Client: My target is a bacterial DUF1007 family protein. What chemical problem does this site pose for a minibinder?

Consultant: It mixes oily and aromatic side chains with charged ones. A binder has to cover the former while leaving the latter with water or a polar partner. Every structure and outcome here comes from computation, with no experimental measurement behind it.

Client: The target sequence is: MPTACRQYLCAALTGLLLMFAPRAAQAHPHAFIDVETRVMFNAEGAVIGLREEWLFDPLYTAFALYDFDNDAPDFQDRINDLMAENLSNLGDYDLFTEIEAGGKPVTFGPPENTSTNIIDDRLIMRFTLMFDQPVTLSGSGDDAKLVYKIFDPTYYIQMRHSLDDGRIFLDNAPEGCTSKLVEPNPTTEQIFMAADLDRNAEAPEGLGRLFSEVVTITCPTGSNG

My starting binder, the first template, is: MDERYFRRHFRYVLELAETGLARQAFKELMEFVEEHGHKFSMAEYKQAQAALQVIQKKIKEEK

How does it sit?

Consultant: Binder helix 2 lays F26, M30, V33 and E34 across the target's A62, F63 and Y66. On helix 3, binder Y45 hydrogen-bonds to target D57 and the H30 backbone, while binder K60 forms a salt bridge with target D121.

Client: What happens with the binder mutations E34->D + Q49->A + L52->F + K60->Q?

Consultant: That is a large predicted loss. The original residues touch target F63, D57, P58, L59 and A62 and supply the D121 salt bridge. The mutant has no reliable placement, and no single mutation can be blamed.

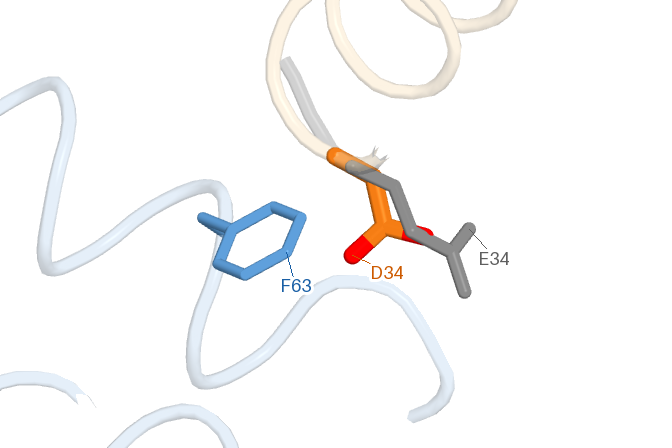
E34->D near target F63, laid onto the template's pose, with the old side chain gray, the new one orange and target residues blue. These views use one predicted model apiece and draw its polar contacts as dashes; the discussion ignores those that don't recur across predictions.

Client: And E31->F + E34->S + K39->A + Y45->W?

Consultant: It scores far below the template. Binder E31 and K39 only graze the target and E34 rests on target F63, but Y45 is deeply engaged. Tryptophan is bulkier and lacks its hydroxyl, a plausible cause, though not an isolated one. The binding mode becomes uncertain.

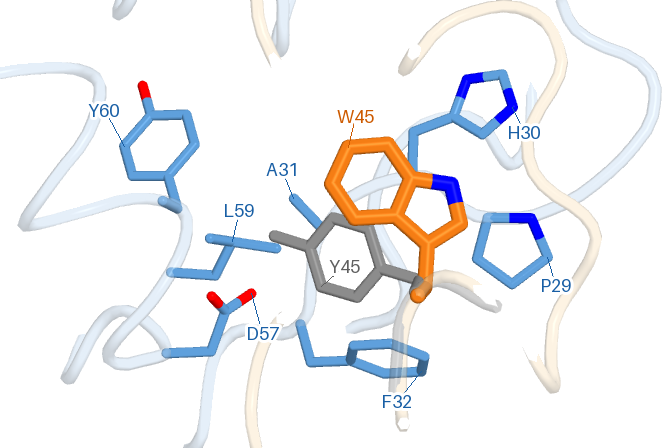
Y45->W laid onto the template's pose, among target H30, F32, D57 and L59.

Client: What about Q49->R alone?

Consultant: The modelled interaction gets much weaker. This helix 3 glutamine lies against target D57 and L59. Arginine might seem a good partner for aspartate, yet no dependable pose emerges. Perhaps its long, charged side chain suits the oily surroundings poorly.

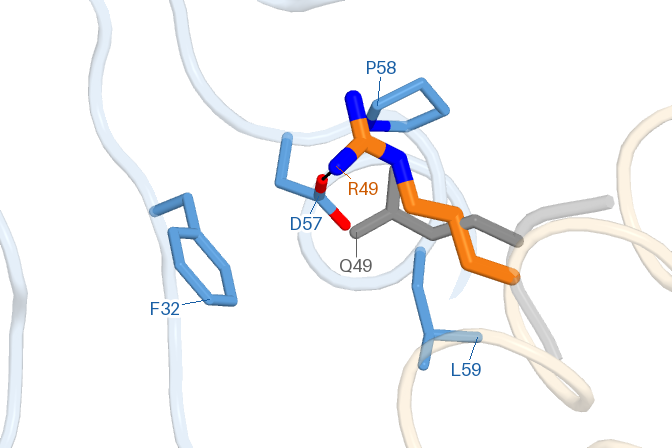
Q49->R beside target F32, D57, P58 and L59.

Client: Suppose helix 2 gets V33->W?

Consultant: That is predicted to weaken binding. Valine contacts target F63, whereas the tryptophan mutant cannot be placed with confidence. I infer that there is too little room for a double ring.

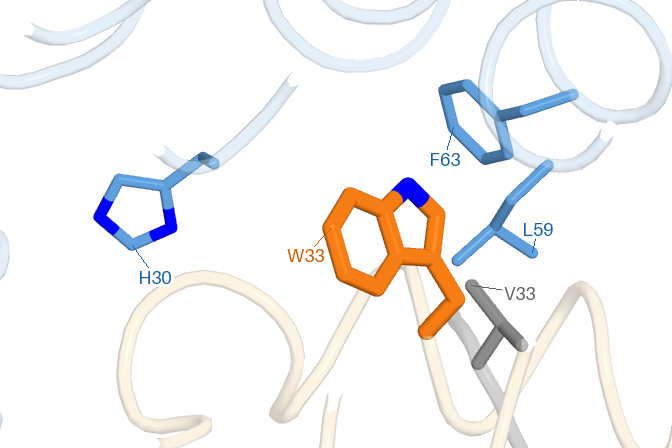
V33->W near target H30, L59 and F63.

Client: And M30->I on the same helix?

Consultant: It scores below the template, with an uncertain pose. The flexible methionine spans target A62, F63 and Y66. Isoleucine is also hydrophobic, but it is shorter and branches near the backbone, so it may not follow that surface.

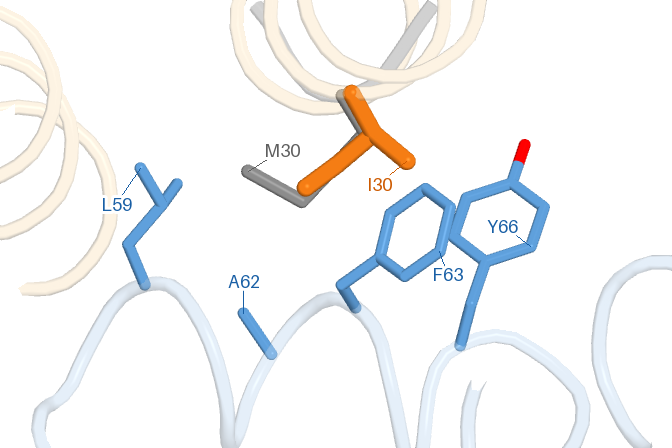
M30->I facing target L59, A62, F63 and Y66.

Client: How does L52->V fare?

Consultant: It brings a large predicted gain and becomes the template. Valine keeps leucine's contacts with target P58 and L59 and gives up A62. Meanwhile binder A48 gains contact with target L59, and binder Q49 and Q53 with P58. The smaller side chain probably lets helix 3 settle closer.

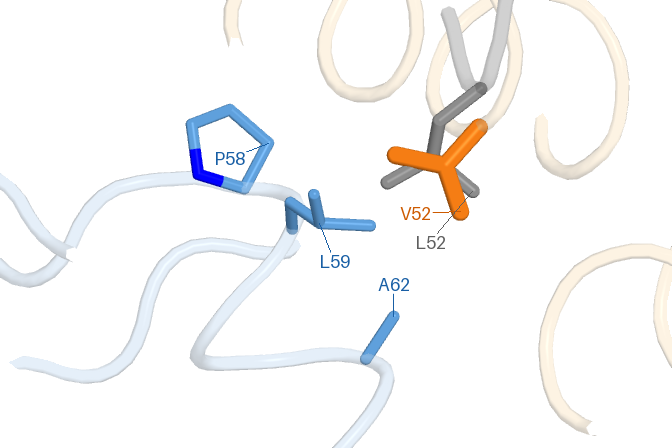
L52->V beside target P58, L59 and A62.

Client: From there, K27->R + K46->D + A48->S + K60->M?

Consultant: The modelled interaction gets far weaker. Position 46 leaves target F32, position 48 loosens from L59, and the D121 salt bridge disappears. The binder shifts, and its Y45 no longer lies against target A31 and D57. New hydrogen bonds from binder Q49 and a salt bridge from binder K63 to target D71 evidently do not compensate.

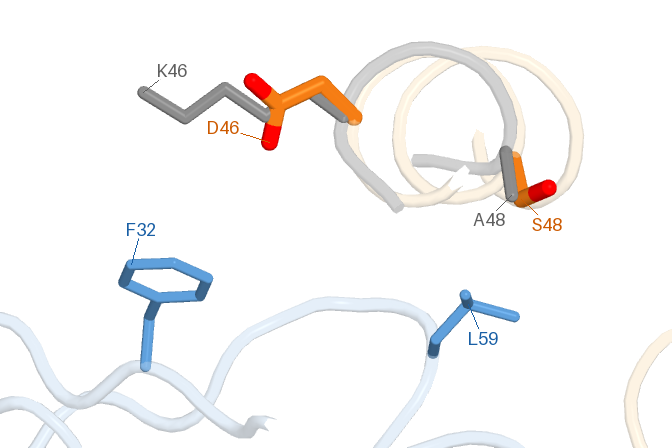
A48->S and K46->D with target F32 and L59.

Client: What of A48->Q + Q53->I + Q56->I + K60->D?

Consultant: Expect a large loss, with no trustworthy pose. In the template, binder A48 meets target L59, Q53 meets P58, and Q56 and K60 meet D121. Aspartate at 60 could turn attraction into repulsion, and glutamine could crowd position 48, but the effects cannot be separated.

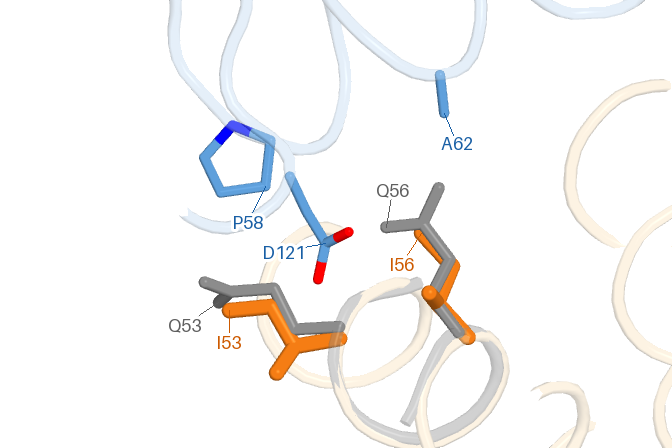
Q56->I and Q53->I near target P58, A62 and D121.

Client: And E31->Q + H38->I + F40->Y + Q56->G?

Consultant: This mutant scores far below the template. Binder E31, H38 and the loop residue F40 only brush the target, while Q56 touches target D121. Those modest contacts do not explain why the pose becomes unreliable. Glycine might destabilize helix 3.

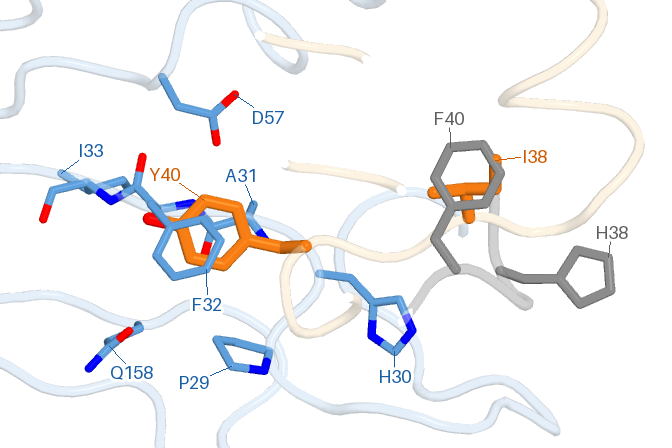
F40->Y and H38->I laid onto the template's pose, near target P29, H30, A31 and F32.

Client: How about E3->D + F26->L + A48->G + Q49->I?

Consultant: Together they are predicted to strengthen binding, and all four enter the template. Binder I49 keeps target D57 and P58 and trades L59 for F32, a fitting neighbor for a hydrocarbon side chain. Binder L26 keeps target Y66 but loses A62, and G48 only skims L59. The pose shifts, with binder D3 grazing target R199 and binder E44 forming a salt bridge to it. The credit belongs to the set.

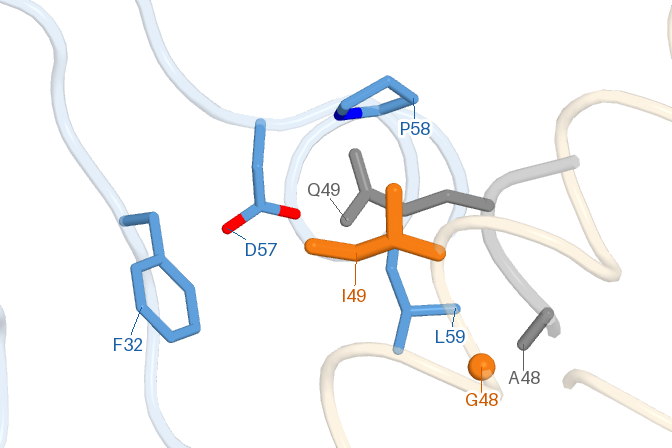
Q49->I and A48->G beside target F32, D57, P58 and L59.

Client: What does G48->I do to that template?

Consultant: It causes a large predicted loss. Glycine sits just off target L59, and isoleucine leaves the binder without a convincing placement. What looks like a gap to fill is probably clearance that helix 3 needs.

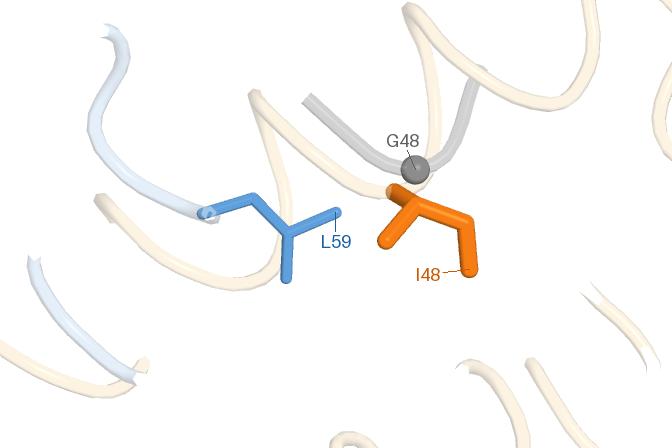
G48->I next to target L59.

Client: And a charge reversal, E34->K?

Consultant: The prediction is essentially unchanged, so the template keeps glutamate. Both residues lie against target F63, suggesting that the contact uses their hydrocarbon stems and depends little on charge.

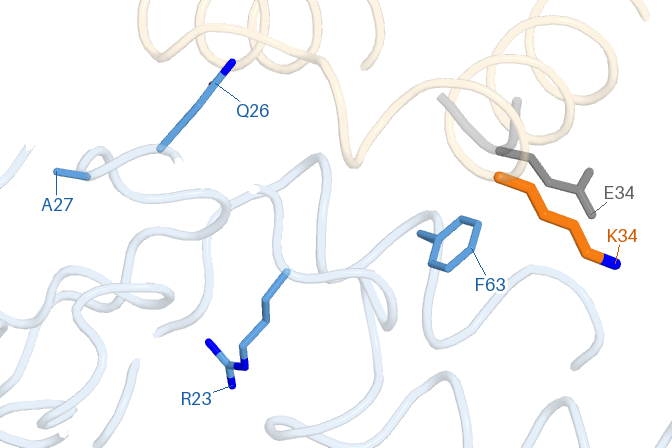
E34->K with target R23, Q26, A27 and F63.

Client: What about D3->N in helix 1?

Consultant: It scores level with the template and is not kept. The faint contact with target R199 goes, as does binder E44's salt bridge to that arginine. Neither seems to contribute much.

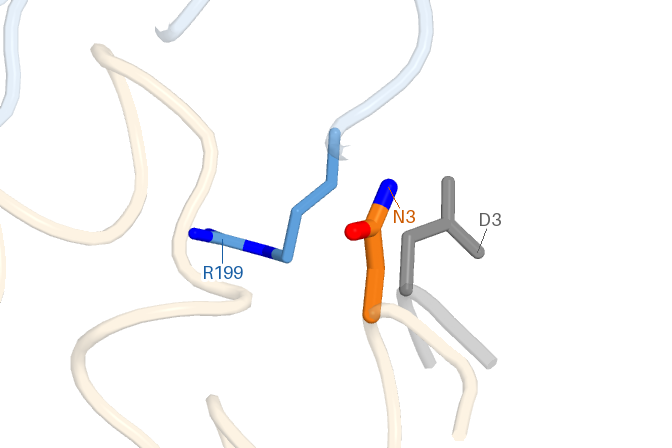
D3->N near target R199.

Client: Does I49->L matter?

Consultant: The modelled interaction gets weaker. Leucine keeps target F32, D57 and P58 and adds L59, but binder L26 loses target Y66. Different branching may seat the binder differently, at a cost on helix 2.

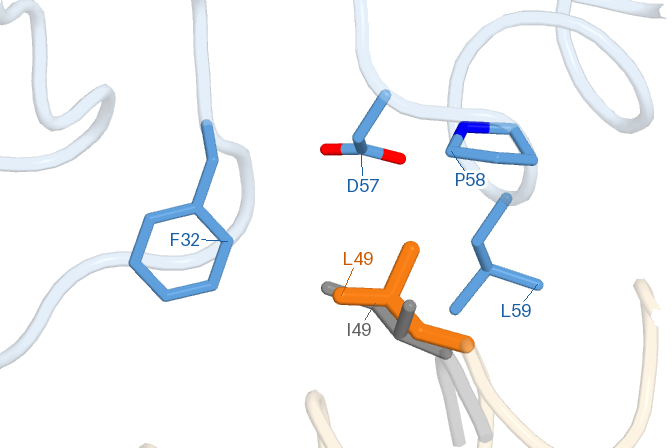
I49->L among target F32, D57, P58 and L59.

Client: And M42->V?

Consultant: There is no appreciable predicted change, and methionine stays. Early in helix 3, it reaches target F32 and Y155, while valine meets H28 and P29 instead. The position apparently has alternative surfaces to lean on.

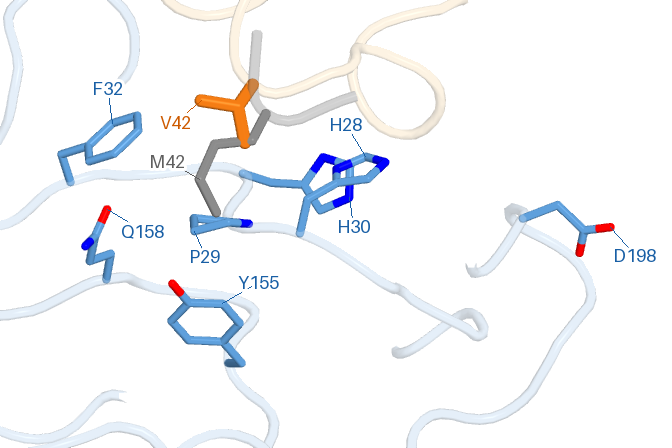
M42->V near target H28, P29, F32 and Y155.

Client: What happens with K27->E + K39->E + E44->A + G48->Y?

Consultant: They are predicted to weaken binding sharply, leaving the pose unresolved. Binder K27 and K39 have little or no target contact, and E44's bridge to target R199 already looks dispensable. Tyrosine crowding target L59 is my suspect, given G48->I, though this mutant does not isolate it.

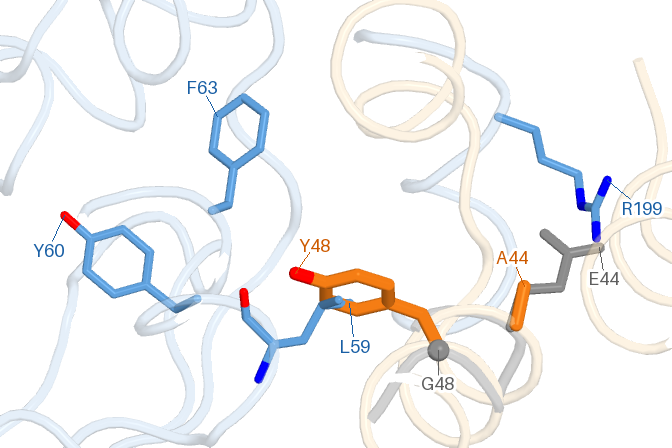
G48->Y and E44->A laid onto the template's pose, near target L59, Y60, F63 and R199.

Client: And I49->W?

Consultant: That is a predicted loss. Tryptophan touches the same target residues as isoleucine, F32, D57 and P58, so the contacts offer no explanation. The broad ring may simply fit less well.

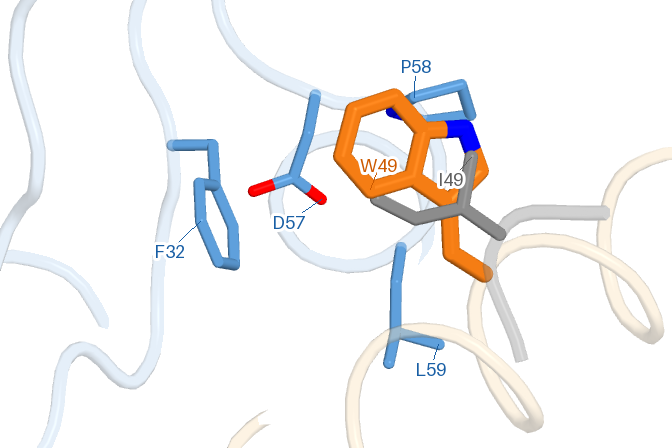
I49->W against target F32, D57, P58 and L59.

Client: How about L26->M + V33->A + F40->L + I49->V?

Consultant: It scores below the template. Binder M26 leaves target Y66 and only grazes A62, while V49 trades F32 for L59. Binder A33 still meets target F63, and L40 gains a backbone hydrogen bond to H30. Lost aromatic contacts may be responsible, but no mutation is isolated.

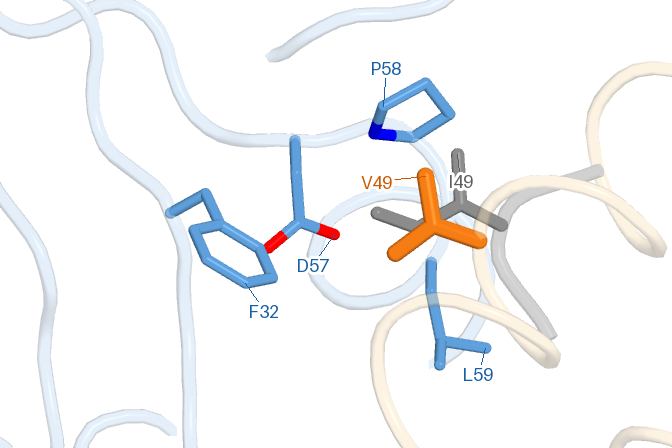
I49->V with target F32, D57, P58 and L59.

Client: Which design comes out best overall?

Consultant: The one carrying L52->V and E3->D + F26->L + A48->G + Q49->I. It scores far above the start, with a confidently predicted interface. Its sequence is: MDDRYFRRHFRYVLELAETGLARQALKELMEFVEEHGHKFSMAEYKQGIAAVQVIQKKIKEEK

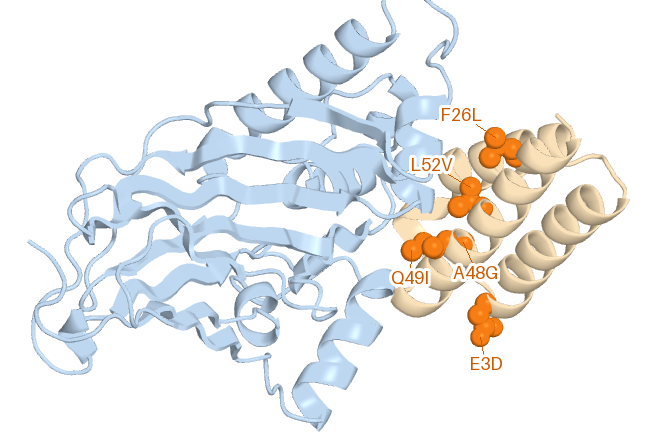
The final complex, with the target pale blue, the binder pale orange and side chains that differ from the start as orange spheres.

Client: So what does this target want from a binder?

Consultant: The predictions favor compact hydrophobic side chains on helix 3: valine at 52 against target P58 and L59, and isoleucine at 49 against F32, D57 and P58. Position 48 should stay tiny beside target L59. Binder Y45 appears central, hydrogen-bonding to target D57 and the backbones of H30 and Y60, although it is never changed alone.

On helix 2, they favor flexible M30 and modestly sized V33 over the target's A62, F63 and Y66 surface, with L26 touching Y66. Binder K60 pairs with target D121, and every mutant replacing it scores lower, always alongside other mutations. Position 34 tolerates either charge, position 42 accepts valine, and the salt bridge to target R199 looks optional.

What the predictions disfavor is bulk at binder positions 33 and 48, isoleucine at 30, and arginine, leucine or tryptophan at 49. At this site, fit appears to matter more than added size.